User: The target is an antibiotic biosynthesis monooxygenase from Streptosporangiales, possibly just one domain of it, and the binder is a nanobody.

Target: MAATLMRIWRGWTRRSDADAYETYLLRTGLVGYTGVEGNRGVHMTRRDVGDNTEFCLVSLWDSWGAVRSFAGEDPALAVFYPEDDRFLVDRELVVSHYTIFDST

Starting nanobody: EVQLVESGGGVVQPGGSLRLSCAASGSIEDAYIVAWYRQAPGKQRELVALISSDGSTYSADSVKGRFTISRVNAKDTVYLQMNSLRPEDTALYYCYMIDYEDGKREYYWGQGTLVTVSS

Predicted structure:
Amino acid sequence: MAATLMRIWRGWTRRSDADAYETYLLRTGLVGYTGVEGNRGVHMTRRDVGDNTEFCLVSLWDSWGAVRSFAGEDPALAVFYPEDDRFLVDRELVVSHYTIFDST
Amino acid sequence: EVQLVESGGGVVQPGGSLRLSCAASGSIEDAYIVAWYRQAPGKQRELVALISSDGSTYSADSVKGRFTISRVNAKDTVYLQMNSLRPEDTALYYCYMIDYEDGKREYYWGQGTLVTVSS
Repeated sequence: MAATLMRIWRGWTRRSDADAYETYLLRTGLVGYTGVEGNRGVHMTRRDVGDNTEFCLVSLWDSWGAVRSFAGEDPALAVFYPEDDRFLVDRELVVSHYTIFDST
Repeated sequence: EVQLVESGGGVVQPGGSLRLSCAASGSIEDAYIVAWYRQAPGKQRELVALISSDGSTYSADSVKGRFTISRVNAKDTVYLQMNSLRPEDTALYYCYMIDYEDGKREYYWGQGTLVTVSS
């Protein structure tokens, strides 16, 4: 089935922690996203912003039902794991969703 | 299983203040999100404010500057300080918690406490 929703989350680490956090996301993110029925992929991206590294996770979903299976009853709330507190110096607590009206 | 019990609701005049409490039956130290929602008559439930495990907070635009969420882990309690109350703040207020237990996220709702703002 084609994705109909895009979910975007942003978080920031110190630049010195960025490689470790990237490794952590690859271990936890792959299983956490791909293990959910109705997830159609995730793009995990990063860029340096001053003394910090910004991570931007863009995930694709079939339905709000699939997103709620991932994020809980209120899909607007961000999903966190135990080690996030160790890495993140800032994070979005409420996340954005977009309806996909076309893709190629 | 964690139980959440809200208290502190009541009737207050416009411009007044109330402090809501959400007492948890278990530790909230590692709760990833504790939030306050509200539901006014005829409206959908909406997020009011939340506090995460690292102490960072969010407040909805409609209450920003007037409501403050805080937590006291030693008491396993989250508070919502509501100042400058308006009639449109009238609603049933619910506590919500997301916890991480045995490698899984668990979700808990309180029963709600009623806030009425009227003269």

Where is the site?

Expert: It spans the target's loop residues between Gly72 and Tyr81, helical Pro82 and Asp85, and the stretch from Arg91 to Val94. All structures and binding changes here are computed predictions, not observations. Substitutions are in the nanobody, numbered sequentially along its chain.

User: True or false: p.Tyr32Leu with p.Ile33His and p.Ser52Ala makes a weaker binder.

Expert: False, it is predicted to be stronger and becomes the incumbent. In CDR1, Leu32 rests on target Pro82, which tyrosine only grazed. His33 trades contact with target Leu77 for Phe80 and a hydrogen bond to the Ala78 backbone. In CDR2, Ala52 settles against target Leu93. Closer nonpolar packing may help, but credit can't be divided.

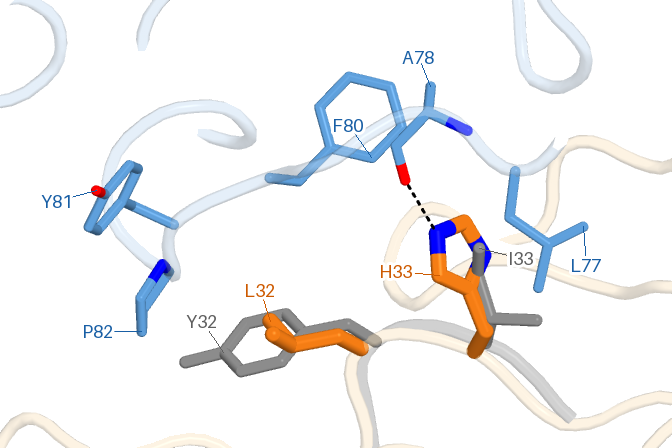
Substitutions p.Tyr32Leu and p.Ile33His near target Ala78, Phe80 and Pro82, with old side chains gray, new ones orange and the target blue. The close-ups each come from a single predicted structure, whose polar contacts are dashed; the description keeps to bonds found in a majority of the models.

User: Is binding preserved with p.Asp30Ser and p.Glu106Tyr?

Expert: Preserved and improved, the model predicts, so both carry forward. Neither position touches the target steadily, before or after, so contacts don't explain it. Shedding negative charge may suit this acidic site.

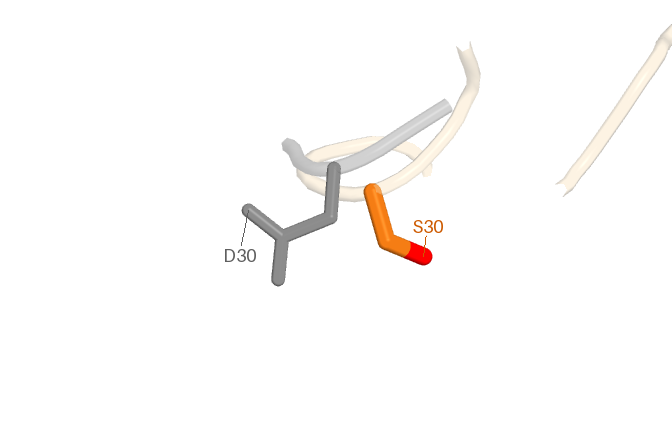
Substitution p.Asp30Ser, with no target residue close enough to draw.

User: Does the p.Ser53Gly, p.Tyr107Ala variant gain or lose affinity against the incumbent?

Expert: It loses much predicted affinity. Ser53's hydrogen bond to target Asp85 disappears, as does CDR3 Tyr107's contact with target Gly72. New contacts, from binder Leu47 to target Leu77 and binder Asp54 to target Asp85, apparently don't compensate.

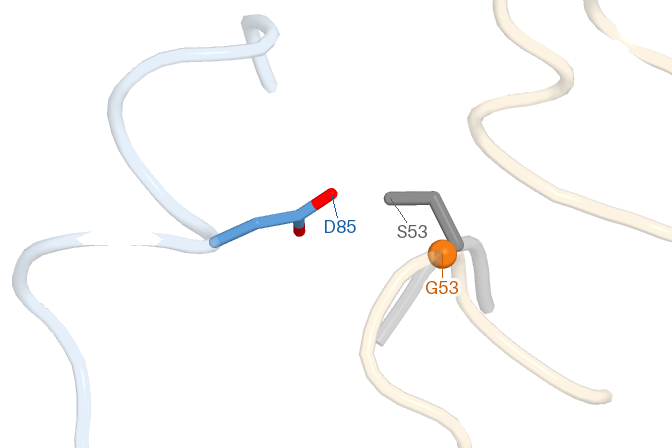
Substitution p.Ser53Gly beside target Asp85.

User: What is the expected outcome of p.Asp54Leu with p.Arg105His?

Expert: Probably greatly diminished binding. Asp54 forms a salt bridge with target Arg91, despite sitting near the like-charged Asp85; leucine merely leans on Asp85. His105 keeps arginine's contacts in the incumbent, a hydrogen bond to the target's Phe80 backbone and packing against Tyr81. That makes the lost bridge the likelier cause.

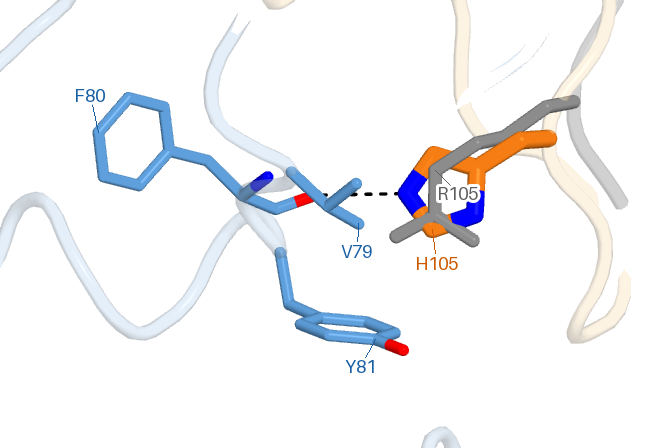
Substitution p.Arg105His beside target Val79, Phe80 and Tyr81.

User: Is the p.Ser53Val, p.Ile98Val variant going to bind worse?

Expert: Yes, far worse in the prediction. Valine has no hydroxyl to offer target Asp85, and Val98 loses isoleucine's faint touch on target Leu77. Binder Leu50 now reaches Leu77, while Ala52 leaves target Leu93. The missing hydrogen bond is a plausible culprit.

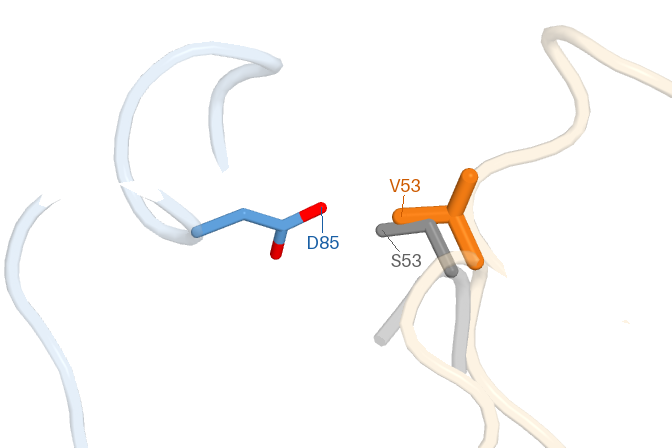
Substitution p.Ser53Val beside target Asp85.

User: Are p.Asp54Tyr and p.Tyr96Met likely to make the binder stickier?

Expert: No, likely much less sticky. The model finds no reliable binding arrangement, so new contacts are unknown. Tyrosine cannot replace Asp54's charge pairing with target Arg91, and methionine removes the ring that lay against target Leu77.

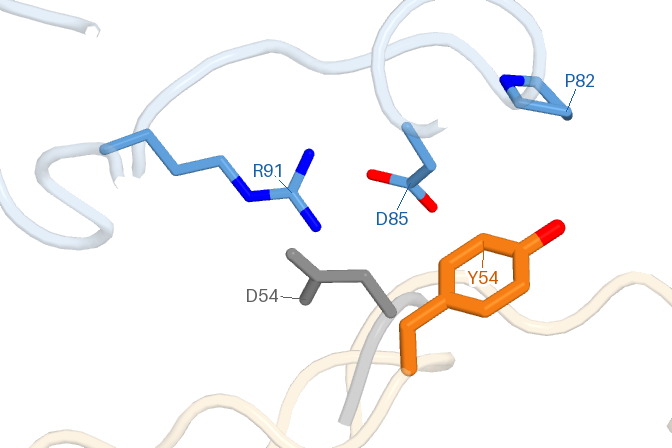
Substitution p.Asp54Tyr near target Pro82, Asp85 and Arg91.

User: True or false: p.Tyr100Lys with p.Tyr107Arg weakens binding.

Expert: True, predicted binding falls steeply, and the nanobody's placement is uncertain. Tyr100 covered target Tyr81 and Pro82, and Tyr107 covered Gly72. Flexible, charged side chains may be poor replacements for rings on those surfaces.

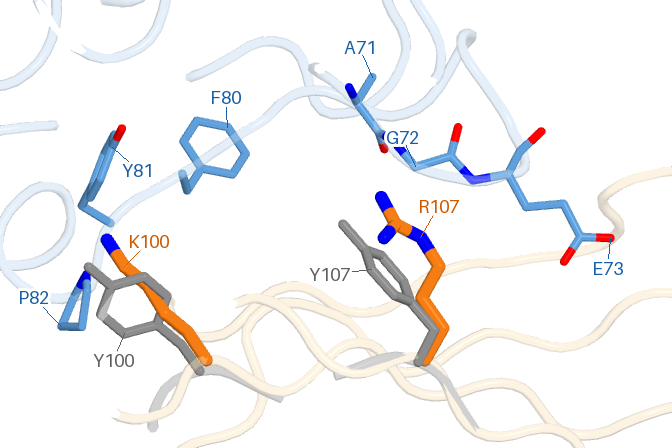
Substitutions p.Tyr100Lys and p.Tyr107Arg, laid onto the earlier pose, near target Gly72, Tyr81 and Pro82.

User: Is binding preserved with p.Leu32Gly and p.His33Tyr?

Expert: No, it is predicted to drop sharply. Glycine gives up Leu32's contacts with target Phe80 and Pro82. Tyr33 touches target Leu77 and Phe80 but loses the Ala78 bond. Binder Arg105 shifts its hydrogen bonding from the target's Phe80 backbone to the Phe70 backbone and Tyr81. Lost nonpolar cover at position 32 may contribute.

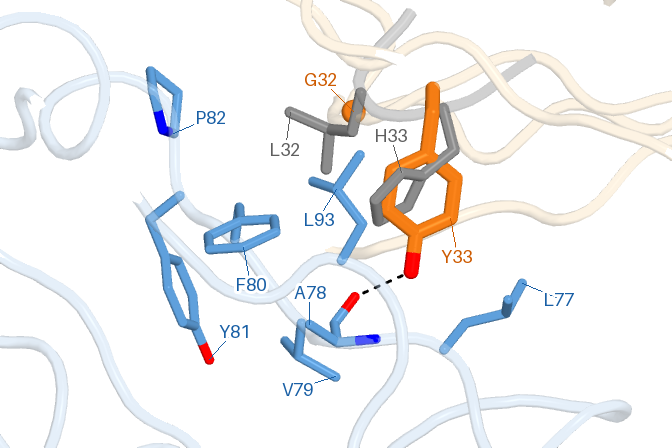
Substitutions p.Leu32Gly and p.His33Tyr near target Leu77, Phe80 and Pro82.

User: Does affinity rise or fall with p.Tyr58Leu and p.Ile98Leu?

Expert: Computed affinity falls a long way, with no dependable pose. CDR2 Tyr58 spanned target Leu93 and Val94, while Ile98 only brushed Leu77. Leucine may be too small to replace the ring, though neither change is isolated.

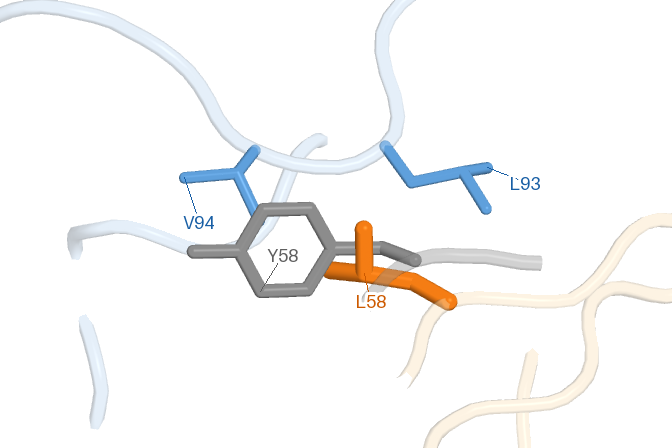
Substitution p.Tyr58Leu beside target Leu93 and Val94.

User: What should I expect from p.Ser53Ala with p.Tyr107Phe?

Expert: Probably much weaker binding, and the model cannot dock it convincingly. Each substitution removes just a hydroxyl. Serine's bonded to target Asp85, whereas phenylalanine retains a ring that could meet target Gly72, so suspicion falls more on position 53.

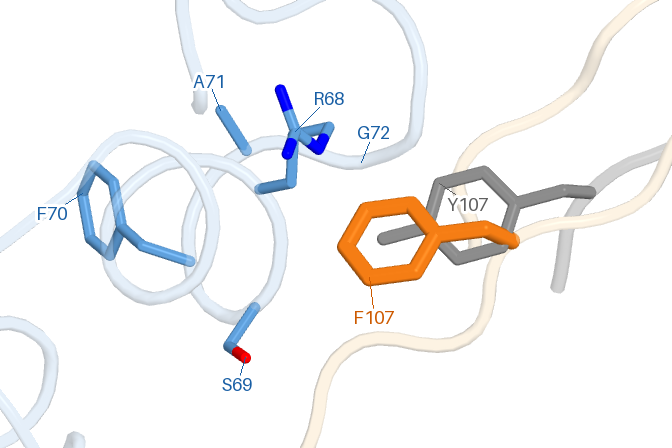
Substitution p.Tyr107Phe beside target Arg68 through Gly72.

User: Will the p.Leu32Asn, p.Tyr96Arg variant bind worse?

Expert: Yes, much worse by prediction, with no trustworthy structure. Leu32 lay against target Phe80 and Pro82, and Tyr96 against Leu77. Polar or charged replacements presumably suit these greasy partners poorly.

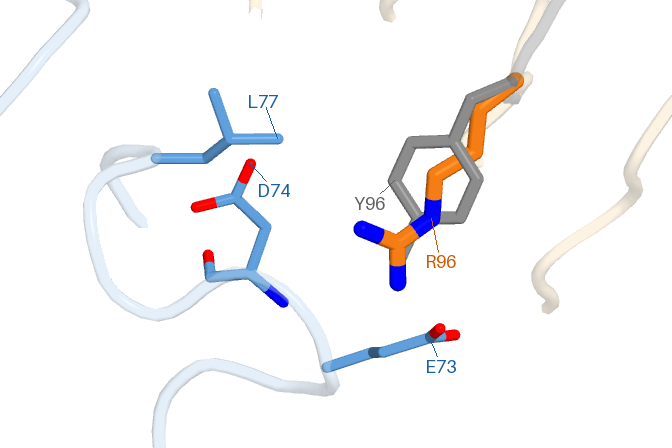
Substitution p.Tyr96Arg near target Glu73, Asp74 and Leu77.

User: Is p.Leu50Val with p.Tyr100Lys likely to be stickier?

Expert: No, likely far less sticky, and its pose is unresolved. Valine may not reach target Leu93 as Leu50 did, and lysine again removes the ring over target Tyr81 and Pro82.

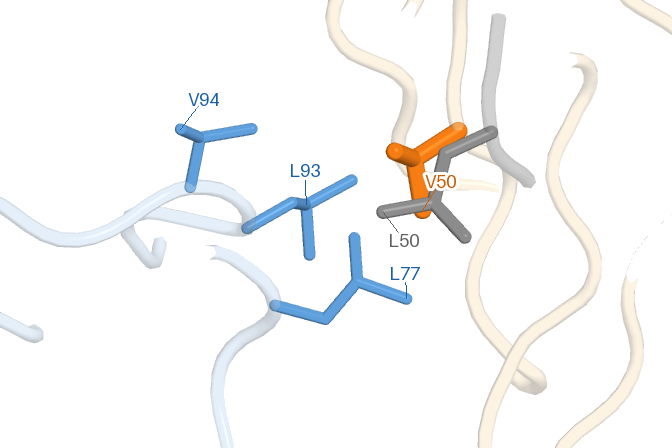
Substitution p.Leu50Val near target Leu77, Leu93 and Val94.

User: True or false: combining p.Thr57Val, p.Tyr100Glu and p.Tyr107Ala gives a weaker binder.

Expert: True, it is modelled as weaker and sits differently. Val57 loses threonine's slight contact with target Leu93, and Glu100 leaves Tyr81 and Pro82. Ala107 moves from target Gly72 to Tyr81 and forms a backbone-to-backbone hydrogen bond with Phe80. The new arrangement seemingly cannot make up for the lost rings.

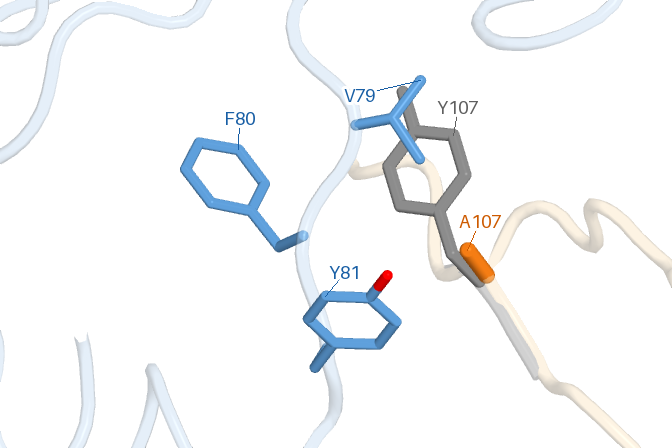
Substitution p.Tyr107Ala near target Val79, Phe80 and Tyr81, with the old binder laid onto the new pose.

User: Is binding preserved with p.Ser56Arg, p.Thr57Ser and p.Tyr107Val?

Expert: No, the model has it reduced. Ser56 only skimmed target Arg91 and Leu93; arginine gains a salt bridge to Asp90. Ser57 still grazes Leu93, but Val107 loses target Gly72. Binder His33 also loses its bond, Ala52 its contact with Leu93, and Trp109 its packing against target Glu73. These losses appear to outweigh the bridge.

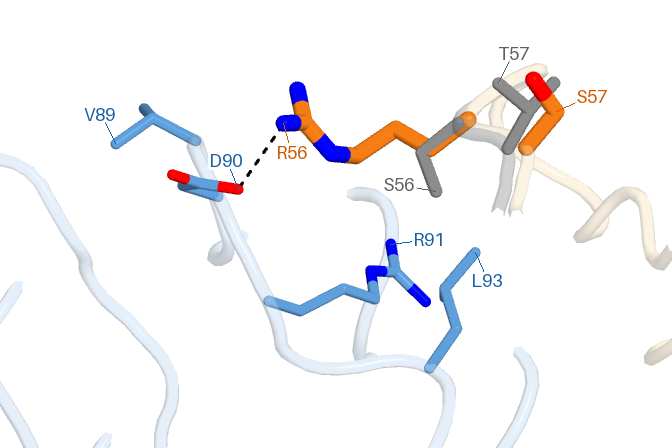
Substitutions p.Ser56Arg and p.Thr57Ser near target Asp90, Arg91 and Leu93.

User: Do p.Asp54Gln, p.Ile98Thr and p.Arg105Asn together gain or lose affinity?

Expert: They are predicted to lose a great deal, and no credible complex emerges. Neutral glutamine cannot form the salt bridge to target Arg91. Threonine makes the position near target Leu77 more polar, and asparagine may be too short to reach target Phe80.

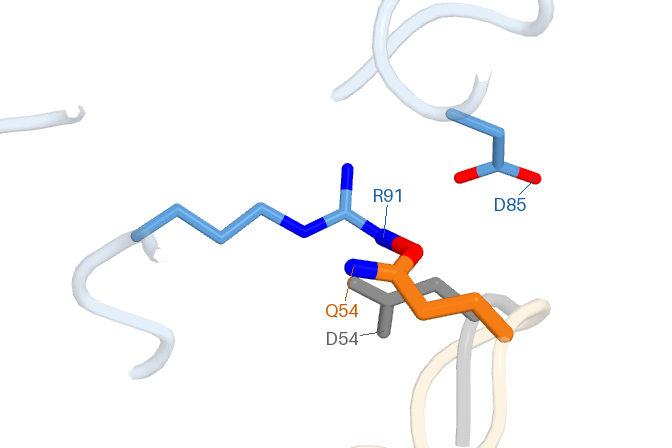
Substitution p.Asp54Gln near target Asp85 and Arg91.

User: What is the expected outcome of p.His33Ile with p.Val34Leu?

Expert: Probably improved binding, making this the incumbent. The restored Ile33 meets target Leu77, giving up histidine's Ala78 bond and Phe80 contact, while binder Ala52 slips off target Leu93. Position 34 has no steady target contact either way. Contacts leave the gain unexplained, though Leu34 might help shape CDR1.

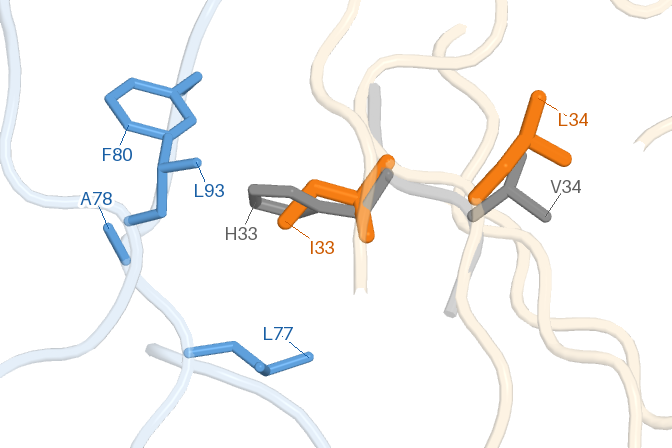
Substitutions p.His33Ile and p.Val34Leu near target Leu77, Ala78 and Phe80.

User: Is the p.Ile98Val, p.Arg105Gln variant going to bind worse?

Expert: No, about equally in the prediction, and the incumbent stays. Gln105 keeps the hydrogen bond to the target's Phe80 backbone but not the Tyr81 contact, and Val98 loses its light touch on target Leu77. Val98 being tolerated here suggests Val53 caused the earlier drop.

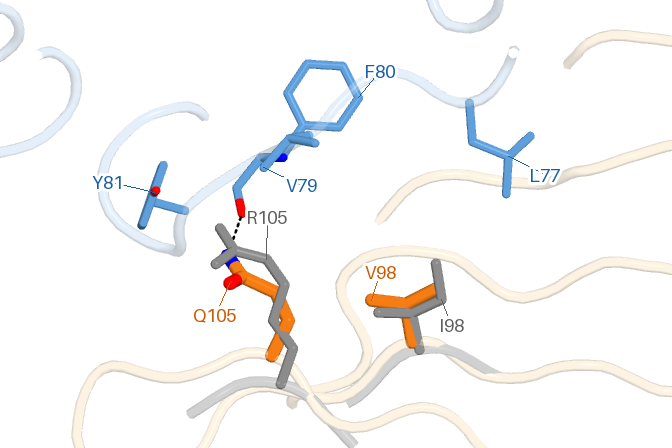
Substitutions p.Arg105Gln and p.Ile98Val near target Leu77, Phe80 and Tyr81.

User: Which design is best overall?

Expert: The incumbent, predicted to bind far better than the start, with a confidently modelled interface. It carries p.Asp30Ser, p.Tyr32Leu, p.Val34Leu, p.Ser52Ala and p.Glu106Tyr.

Final nanobody: EVQLVESGGGVVQPGGSLRLSCAASGSIESALILAWYRQAPGKQRELVALIASDGSTYSADSVKGRFTISRVNAKDTVYLQMNSLRPEDTALYYCYMIDYEDGKRYYYWGQGTLVTVSS

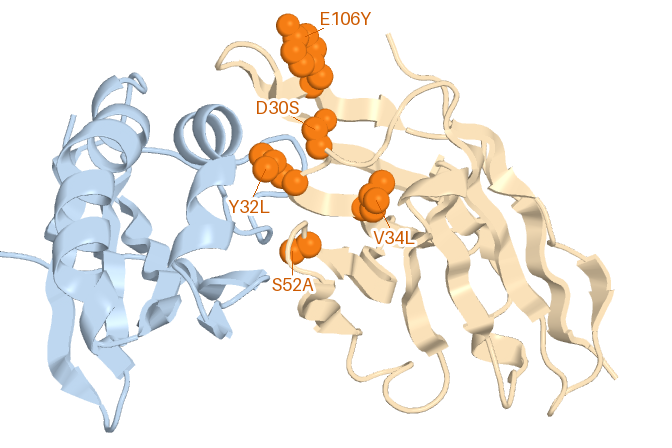
The final complex, target pale blue and binder pale orange, with side chains that differ from the start as orange spheres.

User: What does this target want from a binder?

Expert: The predictions favor a small hydroxyl at binder position 53 for target Asp85, and an acid at 54 for Arg91. They favor aliphatic side chains at 32 for Pro82, 33 for Leu77 and 50 for Leu93, and tyrosines at 58 for Leu93 and Val94, 100 for Tyr81 and Pro82, and 107 for Gly72. Position 105 supplies a hydrogen bond to the target's Phe80 backbone, with arginine or glutamine serving. Framework Tyr37 and Trp109, never varied, bond to target Asp74 and Glu73.

Since substitutions came in groups, individual roles remain inferences. Still, the predictions argue against removing the hydroxyl at 53, neutralizing 54, shrinking the contacting tyrosines, or placing polar or charged groups against the target's nonpolar patches.